# Reshaping a nanobody against a DUF2255 family protein

The target was a DUF2255 family protein from a Chloroflexota bacterium, and the binder was a 115-residue nanobody. Every structure and outcome described here was computed, and none rests on a binding measurement.

Target sequence: MTERFPADIQALLAQAEEIEIVTSEHDQGPRHVTIIWPVVDDQGHVLVRSVRGTRGRWFREAVANPSVAILVDGREIPATALVATDEERVAAASRGYRSKYPPGPSVDAMLRDRVLGTTLELVPR

Starting nanobody: QVQLVESGGALVQPGGSLRLSCAASGFTSDITLARWYRQAPGKEREWVAGMLVDFKVTSYEDSVKGRFTISRDDARNTVYLQMNSLKPEDTAVYYCNVISDGNYWGQGTQVTVSS

Predicted structure:
Amino acid sequence: MTERFPADIQALLAQAEEIEIVTSEHDQGPRHVTIIWPVVDDQGHVLVRSVRGTRGRWFREAVANPSVAILVDGREIPATALVATDEERVAAASRGYRSKYPPGPSVDAMLRDRVLGTTLELVPR
Amino acid sequence: QVQLVESGGALVQPGGSLRLSCAASGFTSDITLARWYRQAPGKEREWVAGMLVDFKVTSYEDSVKGRFTISRDDARNTVYLQMNSLKPEDTAVYYCNVISDGNYWGQGTQVTVSS
Repeated sequence: MTERFPADIQALLAQAEEIEIVTSEHDQGPRHVTIIWPVVDDQGHVLVRSVRGTRGRWFREAVANPSVAILVDGREIPATALVATDEERVAAASRGYRSKYPPGPSVDAMLRDRVLGTTLELVPR
Repeated sequence: QVQLVESGGALVQPGGSLRLSCAASGFTSDITLARWYRQAPGKEREWVAGMLVDFKVTSYEDSVKGRFTISRDDARNTVYLQMNSLKPEDTAVYYCNVISDGNYWGQGTQVTVSS
């Protein structure tokens, strides 16, 4: 049972069009910062997806080293990245992207079958 | 043509074990996500297990954790579900699901757990 972010953090992530994720290959390695799109579902799960699929460096690093951080509104928030393979979280992420972002090629790219497997849930660390 | 062929479904006693196989053929794009679903009589299909293929990261529905294991043999291009400590409530048709450049389903294999 994973904890959820505080309600104010959930609201910040739900409202932000873009956030930055901080990843590294290992805890003592170089930090890499990547702009990503967050969504928050109706149960407070924070979900992200790689538009580049499994080839995205931030995604590969987050899977190899789940100790990540969220940069939003001048704050650095520690998080753990959990791979979501279940239908519920994958579908929730897709619904979130459809509802949060304007229709168009960018959101369509986030909904393609070949990127669904790159859905991660971010939880407090 | 893309094909997913499940096998290994059988009648087993409670407490028994079974390994399901899902042979994948005809794929021209890498498989990213492999999953197993099941559908019991009169119920909706439910997700059982999933694997992010290249990273070997797995996850499971709570009722099967510790009993079921999803795995893949890259050389045979086959996805497995090892089912141990089987219970009557595991009785269902089990379906293989693969995501690559599309979302593909097998036809299912019947597992029956009964005394």

Numbering is sequential along each chain and follows no antibody scheme.

In the starting model, the nanobody's CDR2 covered a largely nonpolar patch. Leu52 lay against target Phe59, Val63 and Val83, Val57 against Val83, and Phe55 against target Thr54, Phe59, Arg60 and Val63. Nanobody Ser59 hydrogen-bonded to target Thr85, and Leu33 in CDR1 rested on Thr85 and Gly117.

From the framework, Trp47 touched target Thr85 and Asp86, while Tyr37 hydrogen-bonded to Glu87. CDR3 met target Asp113 through packing by Ile99 and a backbone hydrogen bond involving Asn103.

Each design was compared with the parent sequence, meaning the best one found up to that point.

## 1. L33F

L33F underperformed the starting sequence in silico. The CDR1 leucine had packed against target Thr85 and Gly117, and phenylalanine kept both while also reaching Leu116. A rigid ring may have fitted this space less comfortably than leucine, although the contacts showed no obvious penalty.

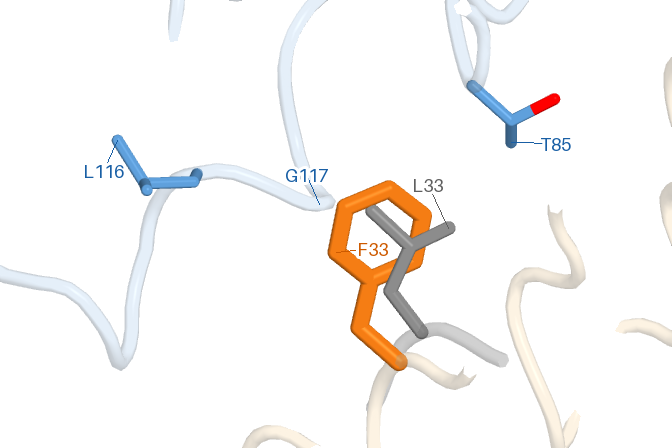
L33F beside target Thr85, Leu116 and Gly117, with the old side chain gray, the new one orange and target residues blue. Each close-up shows one of several predicted models, with close polar atoms joined by dashes; a bond that most other predictions lack is treated as absent in the text.

## 2. S100R

With S100R, the nanobody was less likely to bind, by the model. Ser100 in CDR3 had only grazed target Asp113 and Arg114. Arginine formed a hydrogen bond with Arg114, but it ran between the two backbones, so the long, charged side chain gained no evident partner.

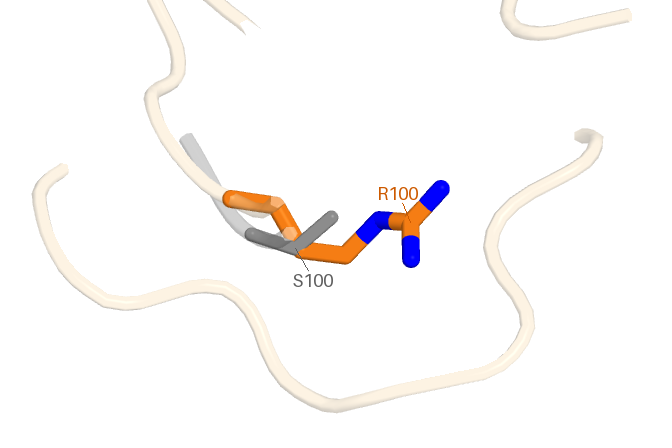
The S100R substitution, with no target residue near enough to be drawn.

## 3. D54E

D54E outperformed the parent sequence in silico. Asp54 in CDR2 had made no lasting contact, whereas glutamate formed a salt bridge with Arg60 on a target helix. The extra methylene group probably brought the same negative charge within reach of the arginine. This design became the parent sequence.

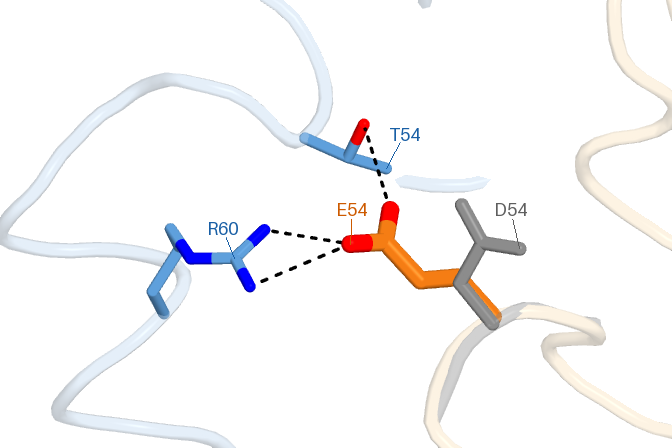
D54E with target Thr54 and Arg60.

## 4. T32I + F55L + D101G

The combination T32I + F55L + D101G was more likely to bind, by the model. In CDR1, Ile32 packed against target Arg114, which threonine had only brushed. In CDR2, Leu55 kept target Thr54 but gave up the ring's contacts with Phe59, Arg60 and Val63. In CDR3, Gly101 made a backbone hydrogen bond to target Asp113, perhaps helped by the removal of a like charge.

Elsewhere, nanobody Arg35 gained packing and a salt bridge with target Glu87, Tyr37 moved its hydrogen bond from Glu87 to Glu88, and Trp47 left Thr85. No single substitution could be credited, and all three were carried forward.

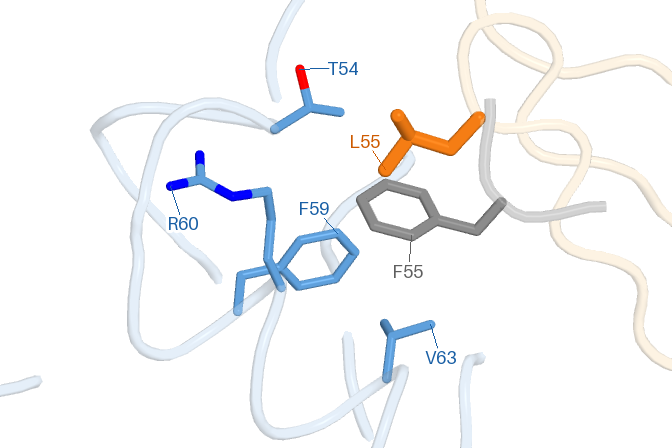
F55L with target Thr54, Phe59, Arg60 and Val63.

## 5. G50H

G50H underperformed by a wide margin in silico, and the model found no reliable placement for the nanobody. Gly50 in CDR2 had been in faint contact with target Thr85. A histidine ring probably needed more room than was available there.

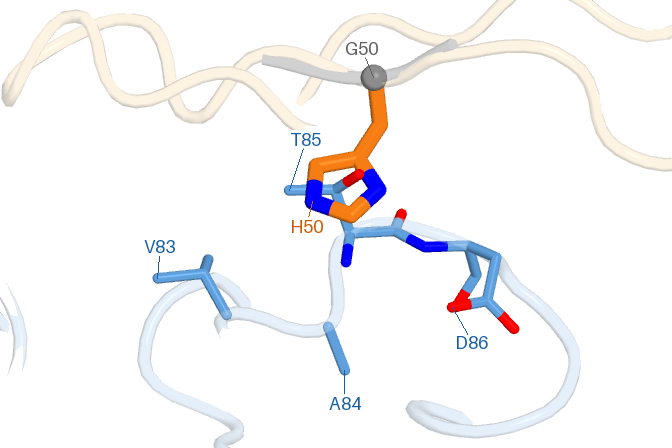
G50H laid onto the earlier design's pose, near target Val83, Ala84, Thr85 and Asp86.

## 6. R35K + N97L

R35K + N97L made binding far less likely, by the model, and left the pose uncertain. Arg35 in CDR1 had hydrogen-bonded to the backbone of target Thr85, packed against Asp86 and Glu87, and paired with the charge of Glu87. Lysine keeps the charge but lacks the broad guanidinium group suited to several simultaneous contacts. Asn97 in CDR3 had no regular target partner, yet its replacement could also have been responsible.

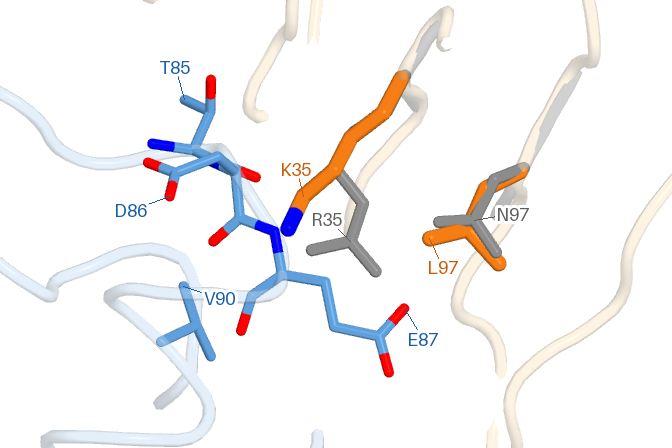
R35K + N97L superimposed on the earlier design's pose, with target Thr85, Asp86, Glu87 and Val90.

## 7. L33S + L55M + G101E

In silico, L33S + L55M + G101E greatly underperformed the parent sequence, yielding no dependable complex. Leu33 had covered target Thr85, Leu116 and Gly117, Leu55 had touched Thr54, and the Gly101 backbone had bonded to Asp113. Serine offers little nonpolar surface, methionine is more flexible than leucine, and glutamate put a negative charge back near Asp113. Any of these might have contributed.

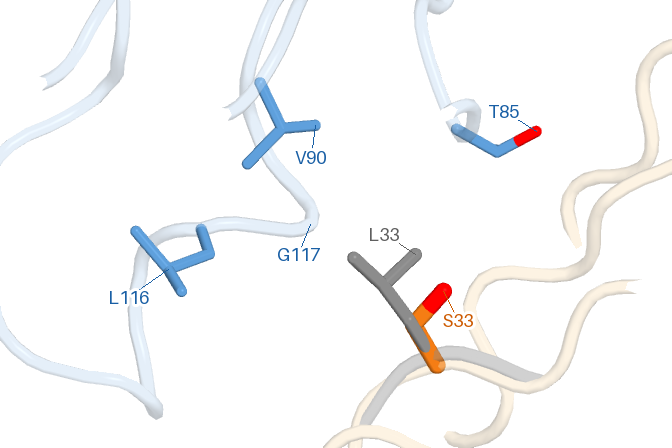
L33S placed on the earlier design's pose, among target Thr85, Val90, Leu116 and Gly117.

## 8. I32R + V57I + N103E

The design carrying I32R + V57I + N103E was much less likely to bind, by the model, which could not settle on a pose. Ile32 had packed on target Arg114, Val57 on Val63 and Val83, and Asn103 had just reached Glu87. Both new charges would have faced like charges on the target, and isoleucine added bulk at an existing contact. Their separate effects remained unknown.

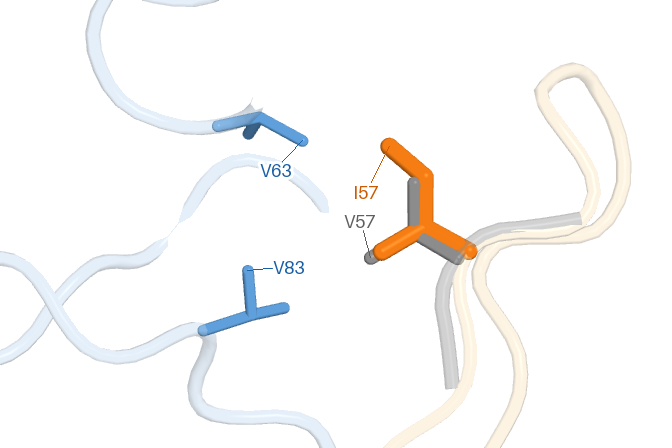
V57I beside target Val63 and Val83.

## 9. D30G + G102S

D30G + G102S underperformed heavily in silico. Position 30 in CDR1 had no stable target contact before or after. In CDR3, the backbone hydrogen bond from Gly102 to target Asp113 dwindled to a glancing contact with serine, and nanobody Tyr37 lost its bond to Glu88. Glycine may have allowed a loop shape that serine disfavored, though D30G could not be ruled out.

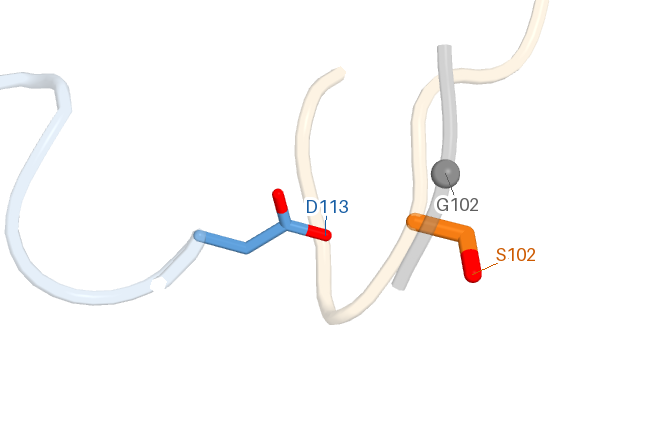
G102S and target Asp113.

## 10. D30Q + L55I + S59P

With D30Q + L55I + S59P, binding became far less likely by the model, and no convincing pose emerged. Asp30 had lacked a steady partner, Leu55 had packed against target Thr54, and Ser59 had hydrogen-bonded to target Thr85. Proline removes that hydroxyl and constrains the backbone, making S59P a plausible but unproven cause.

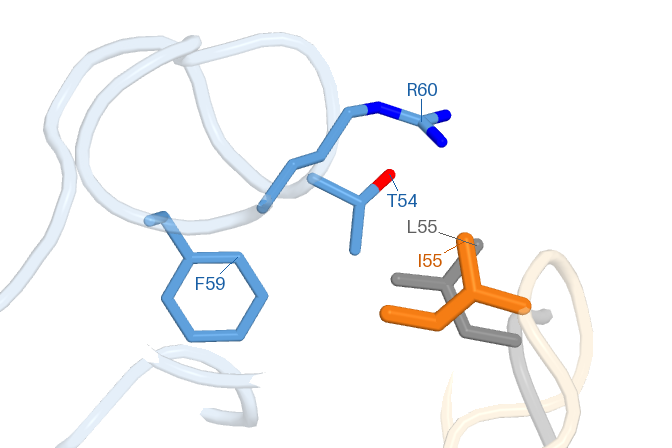
L55I with target Thr54, Phe59 and Arg60.

## 11. R35G + G102N

R35G + G102N severely underperformed the parent sequence in silico. Gly35 retained none of arginine's contacts with target Thr85, Asp86 and Glu87, and Asn102 lost the backbone bond to Asp113. Nanobody Ile32 also left Arg114, Ile99 left Asp113, and Tyr37 no longer bonded to Glu88. Two anchoring points had changed together, so the damage could not be divided between them.

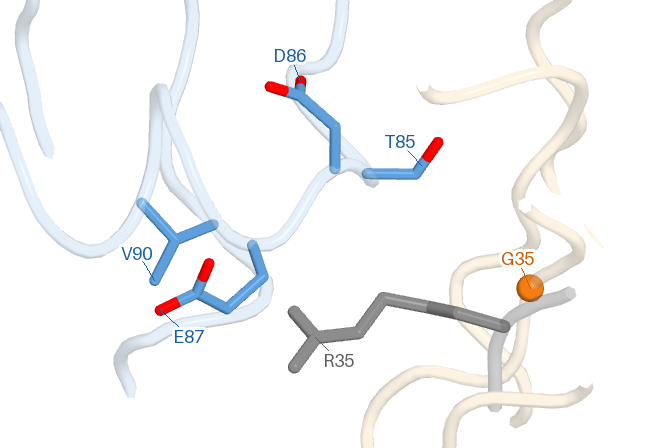
R35G with target Thr85, Asp86, Glu87 and Val90.

## 12. N97E

N97E alone left the nanobody much less likely to bind, by the model. Neither asparagine nor glutamate touched the target consistently, but the surrounding contacts changed. Nanobody Arg35 lost its salt bridge with target Glu87, and Tyr37 traded its bonds to Glu88 and the Glu87 backbone for a different bond to Glu87. A new charge here seemed to disturb the neighboring polar network.

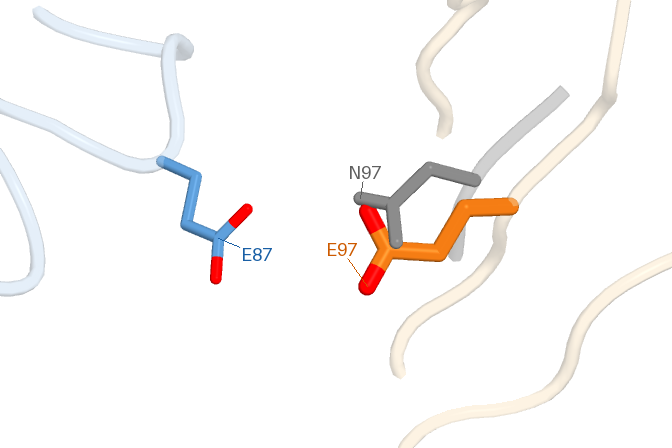
N97E near target Glu87.

## 13. I32D

For I32D, the result was a large underperformance in silico. Aspartate kept isoleucine's packing on target Arg114 and added a salt bridge to it, while nanobody Leu55 gained contact with target Phe59. However, the Arg35 salt bridge to Glu87, the Tyr37 bond to Glu88 and the Gly101 bond to Asp113 all disappeared. The new charge pair may have come at the expense of the wider fit.

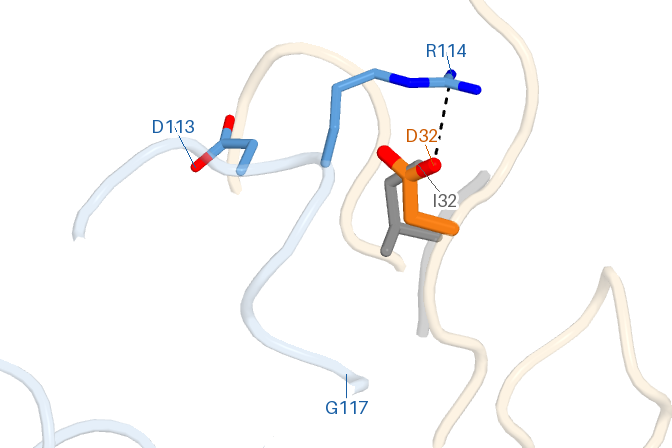
I32D with target Asp113, Arg114 and Gly117.

## 14. I99L + N103T

The CDR3 pair I99L + N103T outperformed the parent sequence in silico. Ile99 had packed against target Asp113, whereas Leu99 lay on Leu116, a more natural partner for a nonpolar side chain. Thr103, like the asparagine before it, only skimmed target Glu87.

The predicted gain came despite the loss of Ile32 packing on Arg114, the Arg35 salt bridge to Glu87 and the Gly101 bond to Asp113. The leucine pairing may have helped, but neither substitution was tested alone. Both entered the parent sequence.

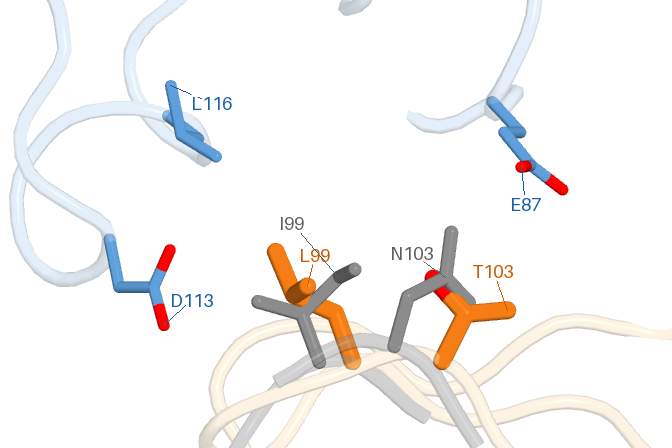
I99L + N103T with target Glu87, Asp113 and Leu116.

## 15. L55F + T103K

By the model, L55F + T103K was far less likely to bind. Phe55 kept leucine's contact with target Thr54 and recovered Phe59, Arg60 and Val63, while nanobody Leu52 gained Val63 and Val83. Lys103 turned a marginal contact with target Glu87 into a salt bridge.

Nanobody Arg35 regained its own bridge to Glu87 but stopped packing on Asp86 and Glu87, and Tyr37 lost its bond to Glu88. Those losses may have mattered more than the gains, though the contacts did not clearly explain so large a drop.

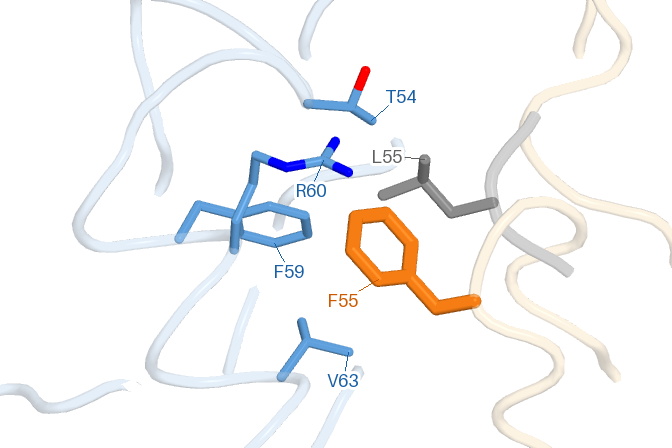
L55F against target Thr54, Phe59, Arg60 and Val63.

## 16. V57A + L99H

V57A + L99H roughly matched the parent sequence in silico. Alanine loosened the packing that Val57 had made with target Val63 and Val83. His99 kept contact with target Leu116 and added a hydrogen bond to Asp113. Nanobody Gly101 also bonded to Asp113 again and Leu55 reached target Phe59, but Arg35 stopped packing on Thr85 and Asp86. Gains and losses may have canceled, and the parent sequence was retained.

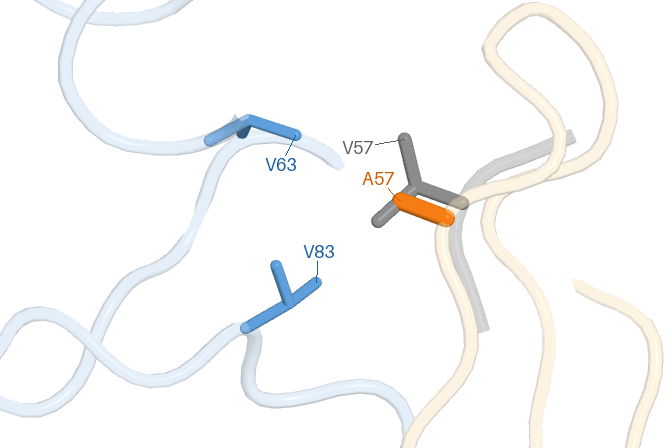
V57A with target Val63 and Val83.

## 17. N97K

N97K underperformed sharply in silico. Lysine formed a salt bridge with target Glu87, which asparagine had hardly touched, and nanobody Ile32 and Leu52 gained packing on target Arg114 and Thr54, respectively. Yet Arg35 lost its packing on Thr85 and Asp86, and Tyr37 exchanged its bond to the Glu87 backbone for another to that residue. As with N97E, a charge at this position appeared to unsettle its neighbors.

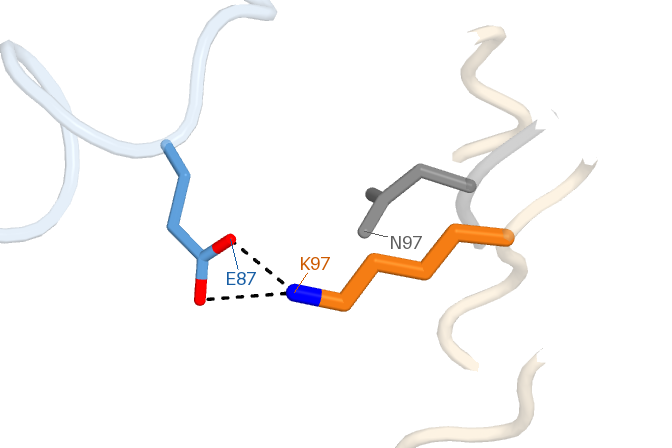
N97K beside target Glu87.

## What the predictions favor for this target

The best design overall was design 14, carrying T32I + D54E + F55L + I99L + D101G + N103T. It far outperformed the starting nanobody in silico, and its interface was predicted with confidence.

Final nanobody: QVQLVESGGALVQPGGSLRLSCAASGFTSDIILARWYRQAPGKEREWVAGMLVELKVTSYEDSVKGRFTISRDDARNTVYLQMNSLKPEDTAVYYCNVLSGGTYWGQGTQVTVSS

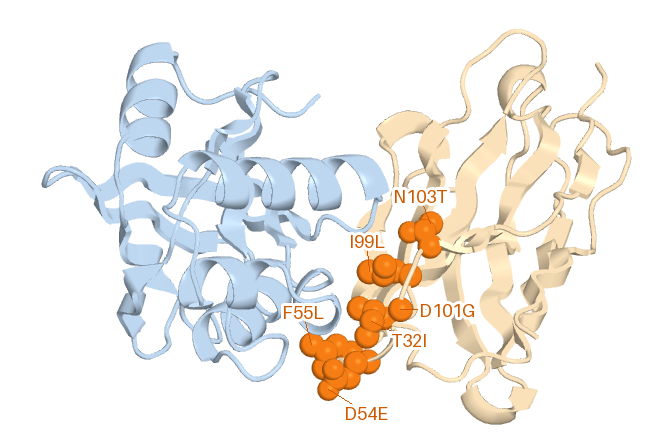
The final complex, with the target pale blue, the nanobody pale orange and side chains that differ from the start as orange spheres.

The predictions favored a polar grip on the target stretch from Thr85 to Glu88. Nanobody Arg35 bonded to the Thr85 backbone and packed along Thr85, Asp86 and Glu87. Tyr37 bonded to Glu88 and the Glu87 backbone, Ser59 bonded to Thr85, and Trp47 rested on Asp86.

Around this, the model favored medium-sized nonpolar side chains: Leu33 on target Thr85 and Gly117, Leu52 on Phe59 and Gly117, Leu55 on Thr54, Val57 on Val63 and Val83, and Leu99 on Leu116. Glutamate was preferred to aspartate at nanobody position 54, although in the final model it bonded to target Thr54 rather than Arg60. Nanobody Asp62 added a bond to the backbone of target Met1.

The predictions argued against bulk at nanobody position 50, phenylalanine at 33, arginine at 100, aspartate at 32 and either charge at 97. They also favored keeping Arg35 and Gly102, though these were only replaced alongside other substitutions. Extra salt bridges were no guarantee of better predicted binding: those from positions 32, 97 and 103 all appeared in much poorer designs, in which the contacts of Arg35 and Tyr37 had been disturbed.